# Nanobody variants against a 2-hydroxyacid dehydrogenase domain

A tyrosine on a β-strand, flanked by an aspartate and a lysine, is the most distinctive residue of the site examined here. The target is a D-isomer specific 2-hydroxyacid dehydrogenase catalytic domain-containing protein from Thermoprotei, possibly just one domain of it, and the binder is a 125-residue nanobody. All structures and binding outcomes below come from computation, not experiment.

Target sequence: MIRVLITDKVHQSLIEVLEKNGFRVDYKPGIEASKLMKIIGEYDAIVVRSRTKVTREIIEAAKKLKLIARAGIGLDNIDLVAAR

Starting nanobody: QVQLVESGGGSVQAGGSLRLSCVASGDTGYIRRVGWFRQAPGKEREGVAALRTKDGRTYYADSVKGRFTVSLDNAKNTVYLQMNSLKPEDTALYYCAAVNSSGRLTIRPDDFDYWGQGTQVTVSA

Residues are numbered sequentially along each chain, not by an antibody scheme. Each variant mutates the parent sequence, the best nanobody so far, and is compared with it. The starting design has no reliably predicted position on the target.

## 1. N100M/S102N/R104W

All told, the N100M/S102N/R104W variant is predicted to bind the target more weakly. It adds two large hydrophobic side chains and an amide to CDR3 and removes a positive charge. Neither parent nor variant docks convincingly, so contacts cannot explain the decline.

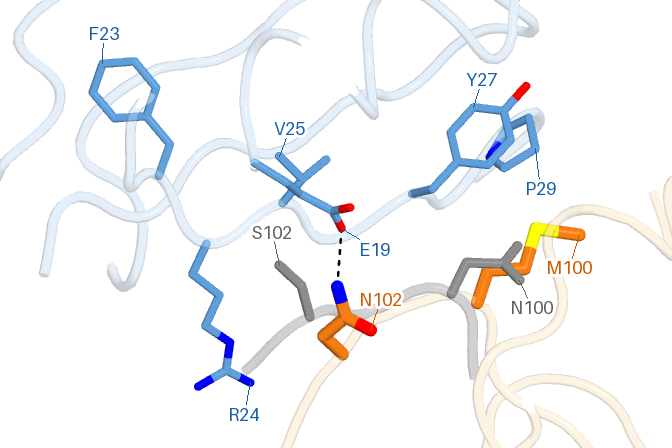
S102N and N100M near target Glu19, Val25 and Tyr27, with old side chains gray, new ones orange and target residues blue. In every panel, a dashed line is a polar contact in that particular model; the text counts only contacts that most of the models share.

## 2. R32K

The model suggests that R32K leaves affinity lower than before. Lysine keeps the positive charge in CDR1 but offers fewer hydrogen-bond donors than arginine. With placement still uncertain, no particular interaction can be blamed.

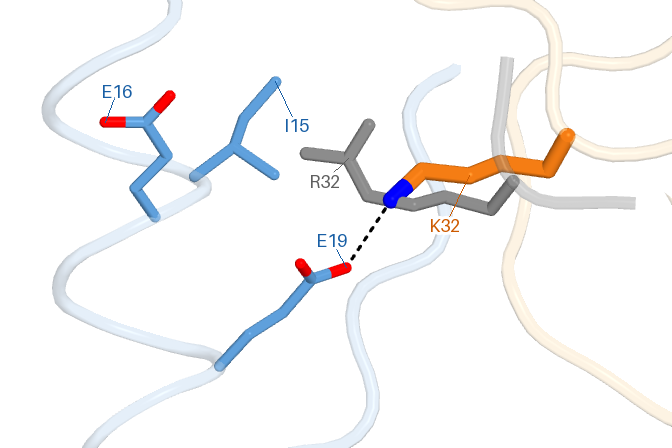
R32K with target Ile15, Glu16 and Glu19.

## 3. S102G

With S102G, the binder's predicted hold on the target loosens. Glycine removes a hydroxyl and makes CDR3 more flexible, but there is no dependable complex to show whether either matters.

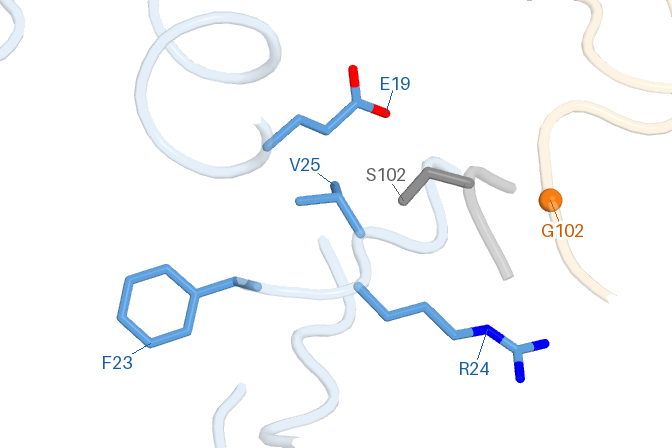
S102G with target Glu19, Phe23, Arg24 and Val25.

## 4. G29I/R32Y/R33S

The binder with G29I/R32Y/R33S is a weaker predicted hit than the parent sequence. CDR1 loses two positive charges and a flexible glycine. The binding mode remains unresolved, and the three effects cannot be separated.

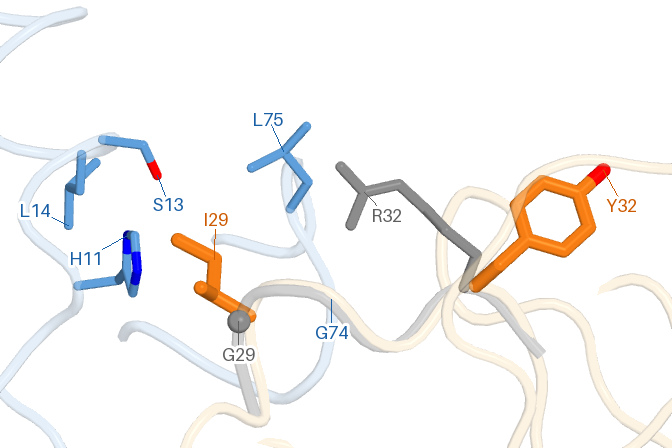
G29I and R32Y near target His11, Ser13 and Leu14, with the old binder laid onto the new pose.

## 5. P109V

After P109V, the binder is expected to hold on about as tightly as the parent sequence does. Valine lifts proline's backbone constraint late in CDR3 without producing a credible complex. The starting design remains the parent.

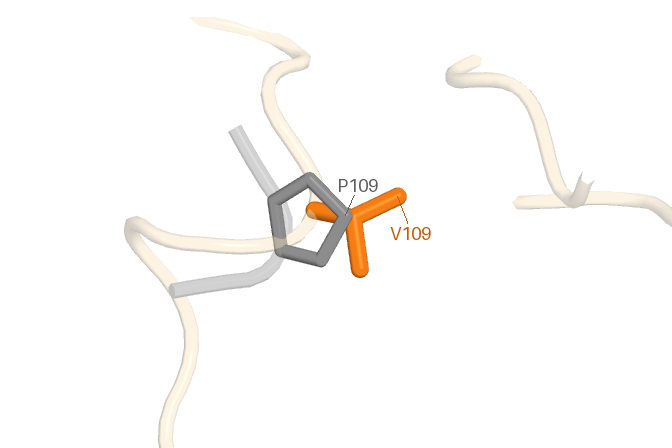
P109V, with no target residue close enough to be drawn.

## 6. G29R/S102N/R104P

All told, the G29R/S102N/R104P variant is predicted to bind far more strongly, and it becomes the parent sequence. A well-defined complex now appears. In CDR3, binder Asn102 rests against target Glu19 and hydrogen-bonds to the backbone of target Phe23 and Val25, while binder Pro104 lies against target Arg24. In CDR1, binder Arg29 only grazes target Gln12.

An amide suits exposed backbone because it can both donate and accept hydrogen bonds. Proline may stiffen the loop, and it removes a positive charge that could repel target Arg24. No single mutation can take the credit, and S102N was also present in variant 1, which did not dock reliably.

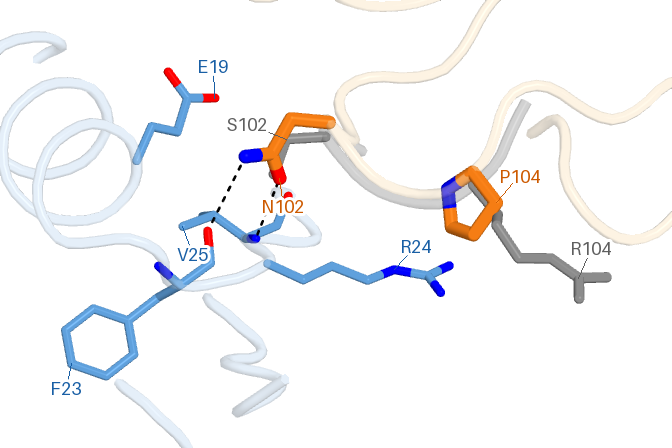
S102N and R104P with target Glu19, Phe23, Arg24 and Val25.

## 7. N102D

The model suggests that N102D leaves affinity far lower than before, and the defined complex is lost. Aspartate is nearly the same shape as asparagine but lacks the donor group available for bonding to the backbone of target Phe23 and Val25. It also brings a negative charge beside target Glu19. Both differences probably count against it.

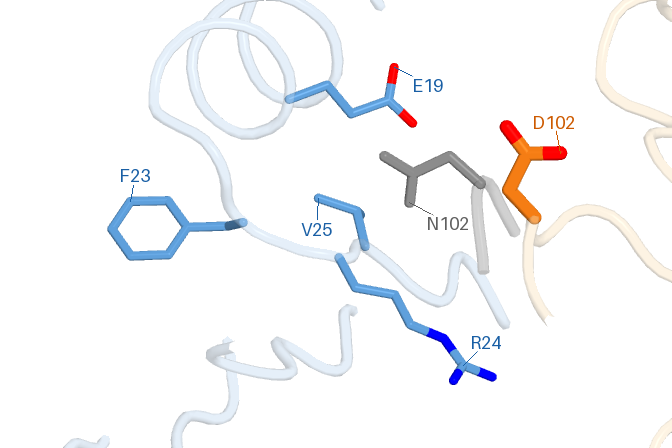
N102D with target Glu19, Phe23, Arg24 and Val25.

## 8. N102Y

With N102Y, the predicted hold loosens sharply, and the binder can no longer be placed with confidence. Asparagine fits between target Glu19 and the backbone of Phe23 and Val25. A tyrosine ring is probably too large for that space and carries its hydroxyl too far out to make the same bonds.

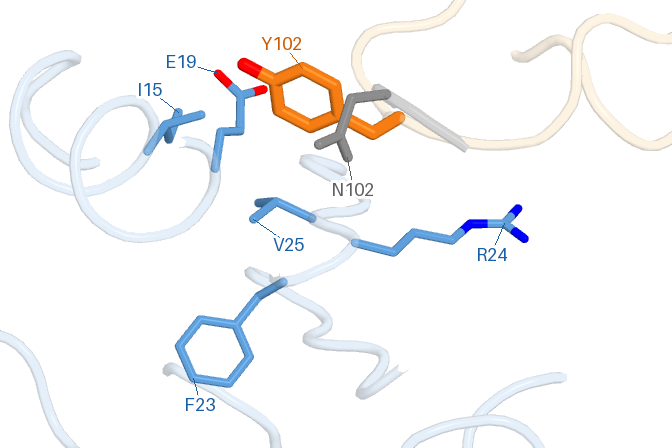
N102Y near target Ile15, Glu19, Phe23 and Val25, with the variant laid onto the earlier design's pose.

## 9. P104Y

The binder with P104Y is a far weaker predicted hit than the parent sequence. Proline's contact with target Arg24 gives way to an uncertain pose. Tyrosine can stack on arginine in principle, but like arginine and tryptophan earlier, it fails to yield a defined complex from this position. Proline's compactness or backbone constraint may be what matters.

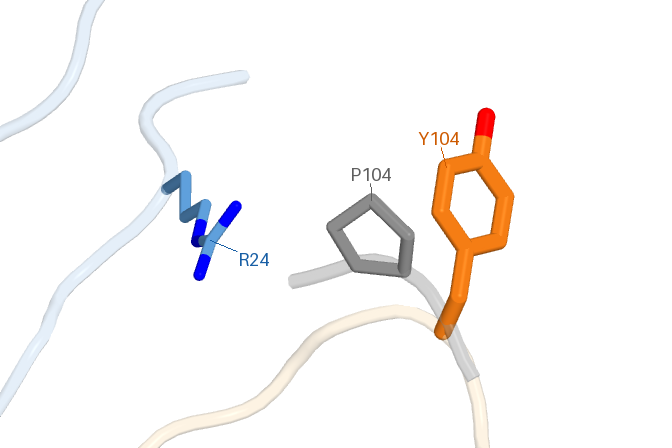
P104Y with target Arg24.

## 10. S101I

After S101I, the binder is expected to hold on far more loosely than the parent sequence does. Binder Ser101 sits against target Asp26 and hydrogen-bonds to it, whereas the isoleucine variant has no settled position. A branched hydrocarbon cannot replace the hydroxyl and would likely crowd the carboxylate.

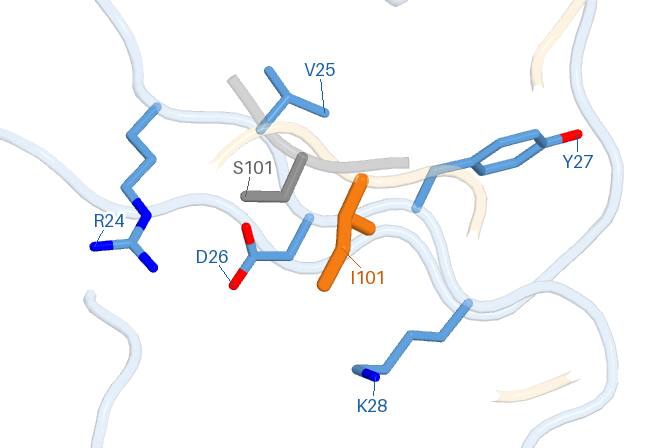
S101I with target residues Arg24 through Lys28, including Asp26.

## 11. D113E

All told, the D113E variant is predicted to bind far more weakly. Binder Asp113, in CDR3, forms salt bridges with target Lys28 and Lys35. Glutamate keeps the charge and adds just one methylene, yet the model no longer finds a reliable complex. This suggests that the carboxylate's exact position matters.

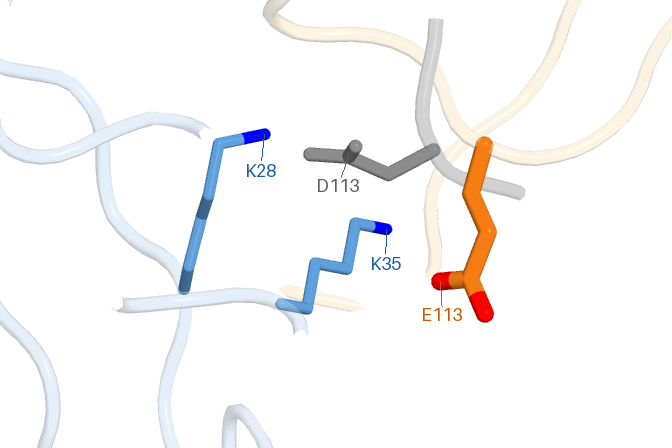
D113E with target Lys28 and Lys35.

## 12. G103I

The model suggests that G103I leaves affinity far lower than before, with no trustworthy pose. Binder Gly103 only brushes target Arg24, so lost contact explains little. More likely, glycine permits a turn between binder Asn102 and Pro104 that a β-branched residue cannot adopt.

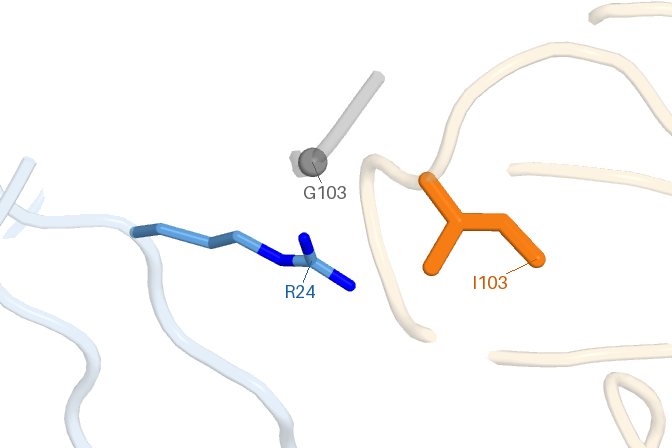
G103I with target Arg24.

## 13. N100F

With N100F, the predicted hold tightens, and the mutation is carried forward. Binder Asn100 lies against target Tyr27 and bonds to its backbone through both main chain and side chain. Phenylalanine gives up the side-chain bond but keeps the main-chain bond and the contact with the tyrosine. Its ring probably covers more surface there, outweighing the lost polar interaction.

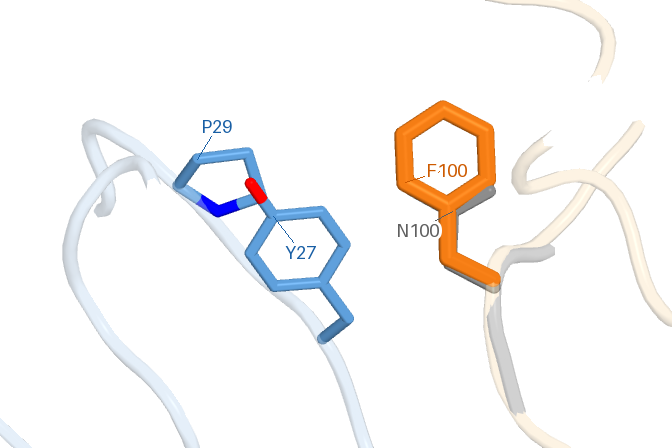
N100F with target Tyr27 and Pro29.

## 14. Y30F/N102F/P104M

The binder with Y30F/N102F/P104M is a far weaker predicted hit than the parent sequence and has no dependable pose. In the parent, binder Tyr30 of CDR1 nestles against target Gln12, Ile15 and Tyr27. Losing its hydroxyl is not tested alone, and the other mutations could account for the result: one removes the amide of binder Asn102, and the other takes proline away from target Arg24.

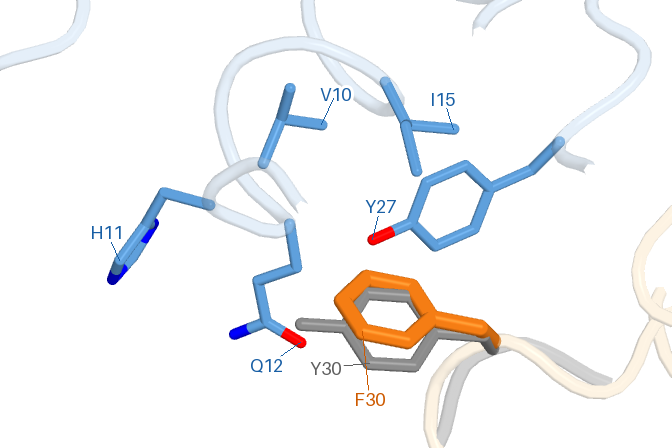
Y30F with target Val10, Gln12, Ile15 and Tyr27.

## 15. R33Q

After R33Q, the binder is expected to hold on more tightly than the parent sequence does, and the mutation is retained. Binder Arg33, in CDR1, places a positive charge close to target Arg24. Glutamine makes no persistent contact with the target, so the gain probably comes from relieving repulsion.

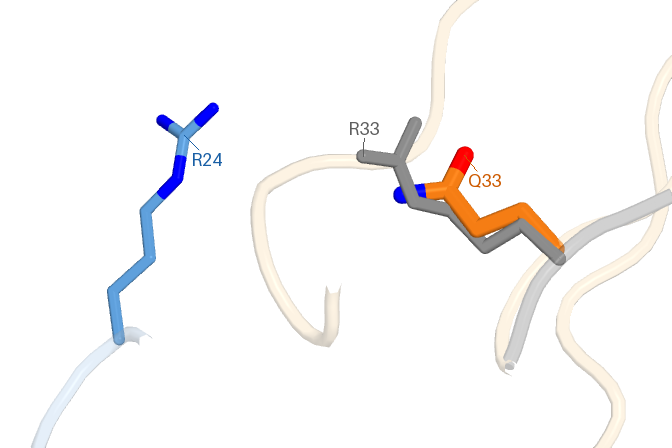
R33Q with target Arg24.

## 16. R32Q/N102D/P104M

All told, the R32Q/N102D/P104M variant is predicted to bind far more weakly, and its placement becomes uncertain. Binder Arg32 lies against target Glu19 and forms a salt bridge that glutamine cannot make. The variant also gives up the amide at 102 and the proline beside target Arg24. Because N102D alone was enough to undo the complex, the cost of the other mutations is unknown.

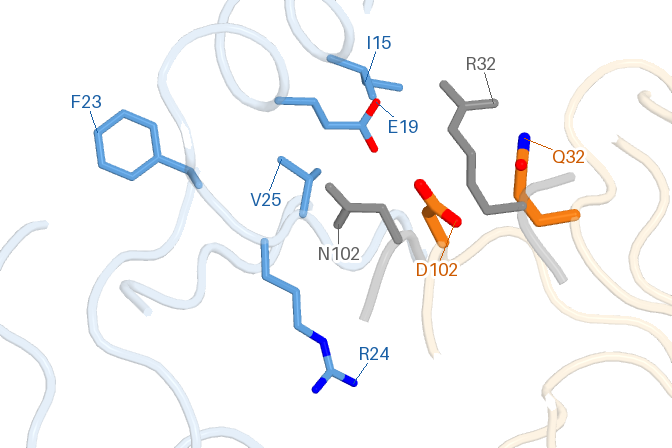
N102D and R32Q with target Ile15, Glu19, Phe23, Arg24 and Val25.

## 17. R29G/F100N/N102S

The model suggests that R29G/F100N/N102S leaves affinity lower than before, although the complex survives. Binder Arg29 hydrogen-bonds to target Gln12 in the current parent, whereas glycine only skims it. Binder Ser102 still meets target Glu19 and bonds to the backbone of Val25, but no longer to Phe23. Binder Asn100 regains its side-chain bond to the backbone of target Tyr27.

Elsewhere, binder Tyr30 gains a bond to the backbone of target Val10, and binder Ser101 loses its close packing with target Asp26. The decline cannot be assigned to one reversion. However, this variant differs from the start only by R33Q/R104P, so those two mutations together suffice for a defined pose.

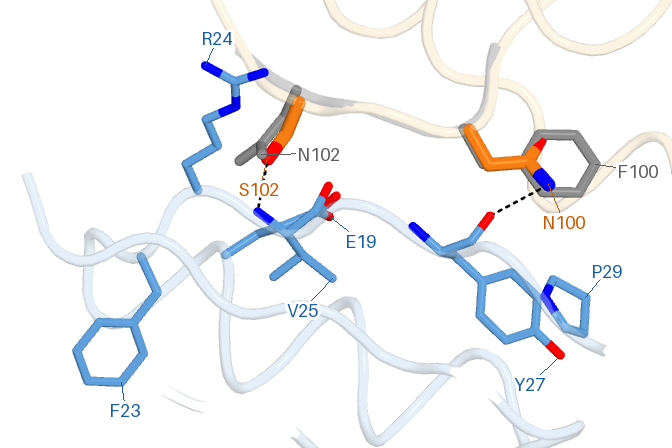
N102S and F100N with target Glu19, Phe23, Val25 and Tyr27.

## 18. S101N

With S101N, the predicted hold loosens markedly. Asparagine still touches target Asp26 but loses the hydrogen bond that serine makes. As isoleucine also fared badly, the position appears to need a short hydroxyl side chain, and polarity alone is not enough.

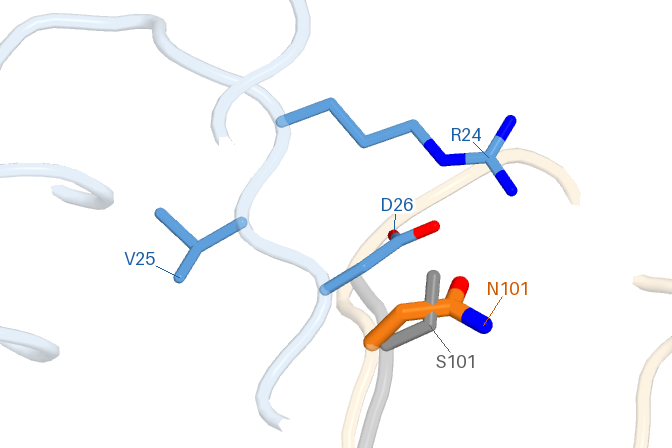
S101N with target Arg24, Val25 and Asp26.

## The final design

Variant 15 is the best overall. It carries G29R/R33Q/N100F/S102N/R104P, has a confidently modelled interface and is predicted to bind far more strongly than the start.

Final nanobody: QVQLVESGGGSVQAGGSLRLSCVASGDTRYIRQVGWFRQAPGKEREGVAALRTKDGRTYYADSVKGRFTVSLDNAKNTVYLQMNSLKPEDTALYYCAAVFSNGPLTIRPDDFDYWGQGTQVTVSA

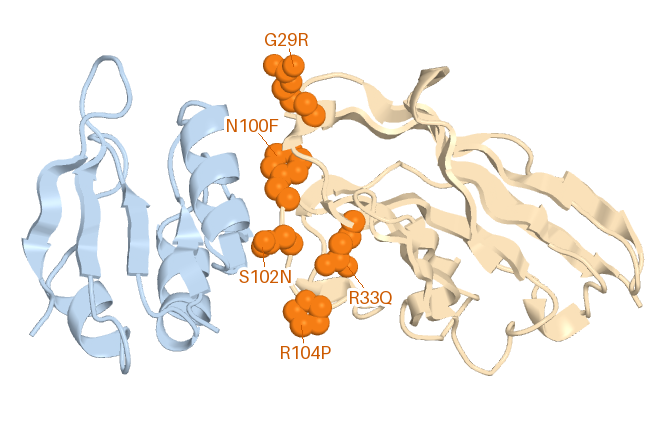
The final complex, with the target pale blue, the binder pale orange and side chains that differ from the start as orange spheres.

## What this target wants from a binder

The predictions favor a CDR3 that follows the target from Phe23 to Tyr27, bonding to its backbone. On the binder, that means phenylalanine at 100 against target Tyr27, serine at 101 for target Asp26, and a small neutral hydrogen-bond donor at 102, where the best design has asparagine. Glycine at 103 and proline at 104 complete the loop beside target Arg24, and aspartate at 113 pairs with target Lys28 and Lys35.

In CDR1, the favored design has Tyr30 against target Gln12, Ile15 and Tyr27, Arg32 paired with target Glu19, and Arg29 bonded to target Gln12, although none is tested alone in a defined complex. Neutral glutamine is preferred to arginine at binder position 33.

The predictions disfavor positive charge near target Arg24, an acidic or aromatic side chain at binder position 102, and larger replacements at 101, 103 and 104. Even lengthening the acid at 113 by one carbon is predicted to be costly.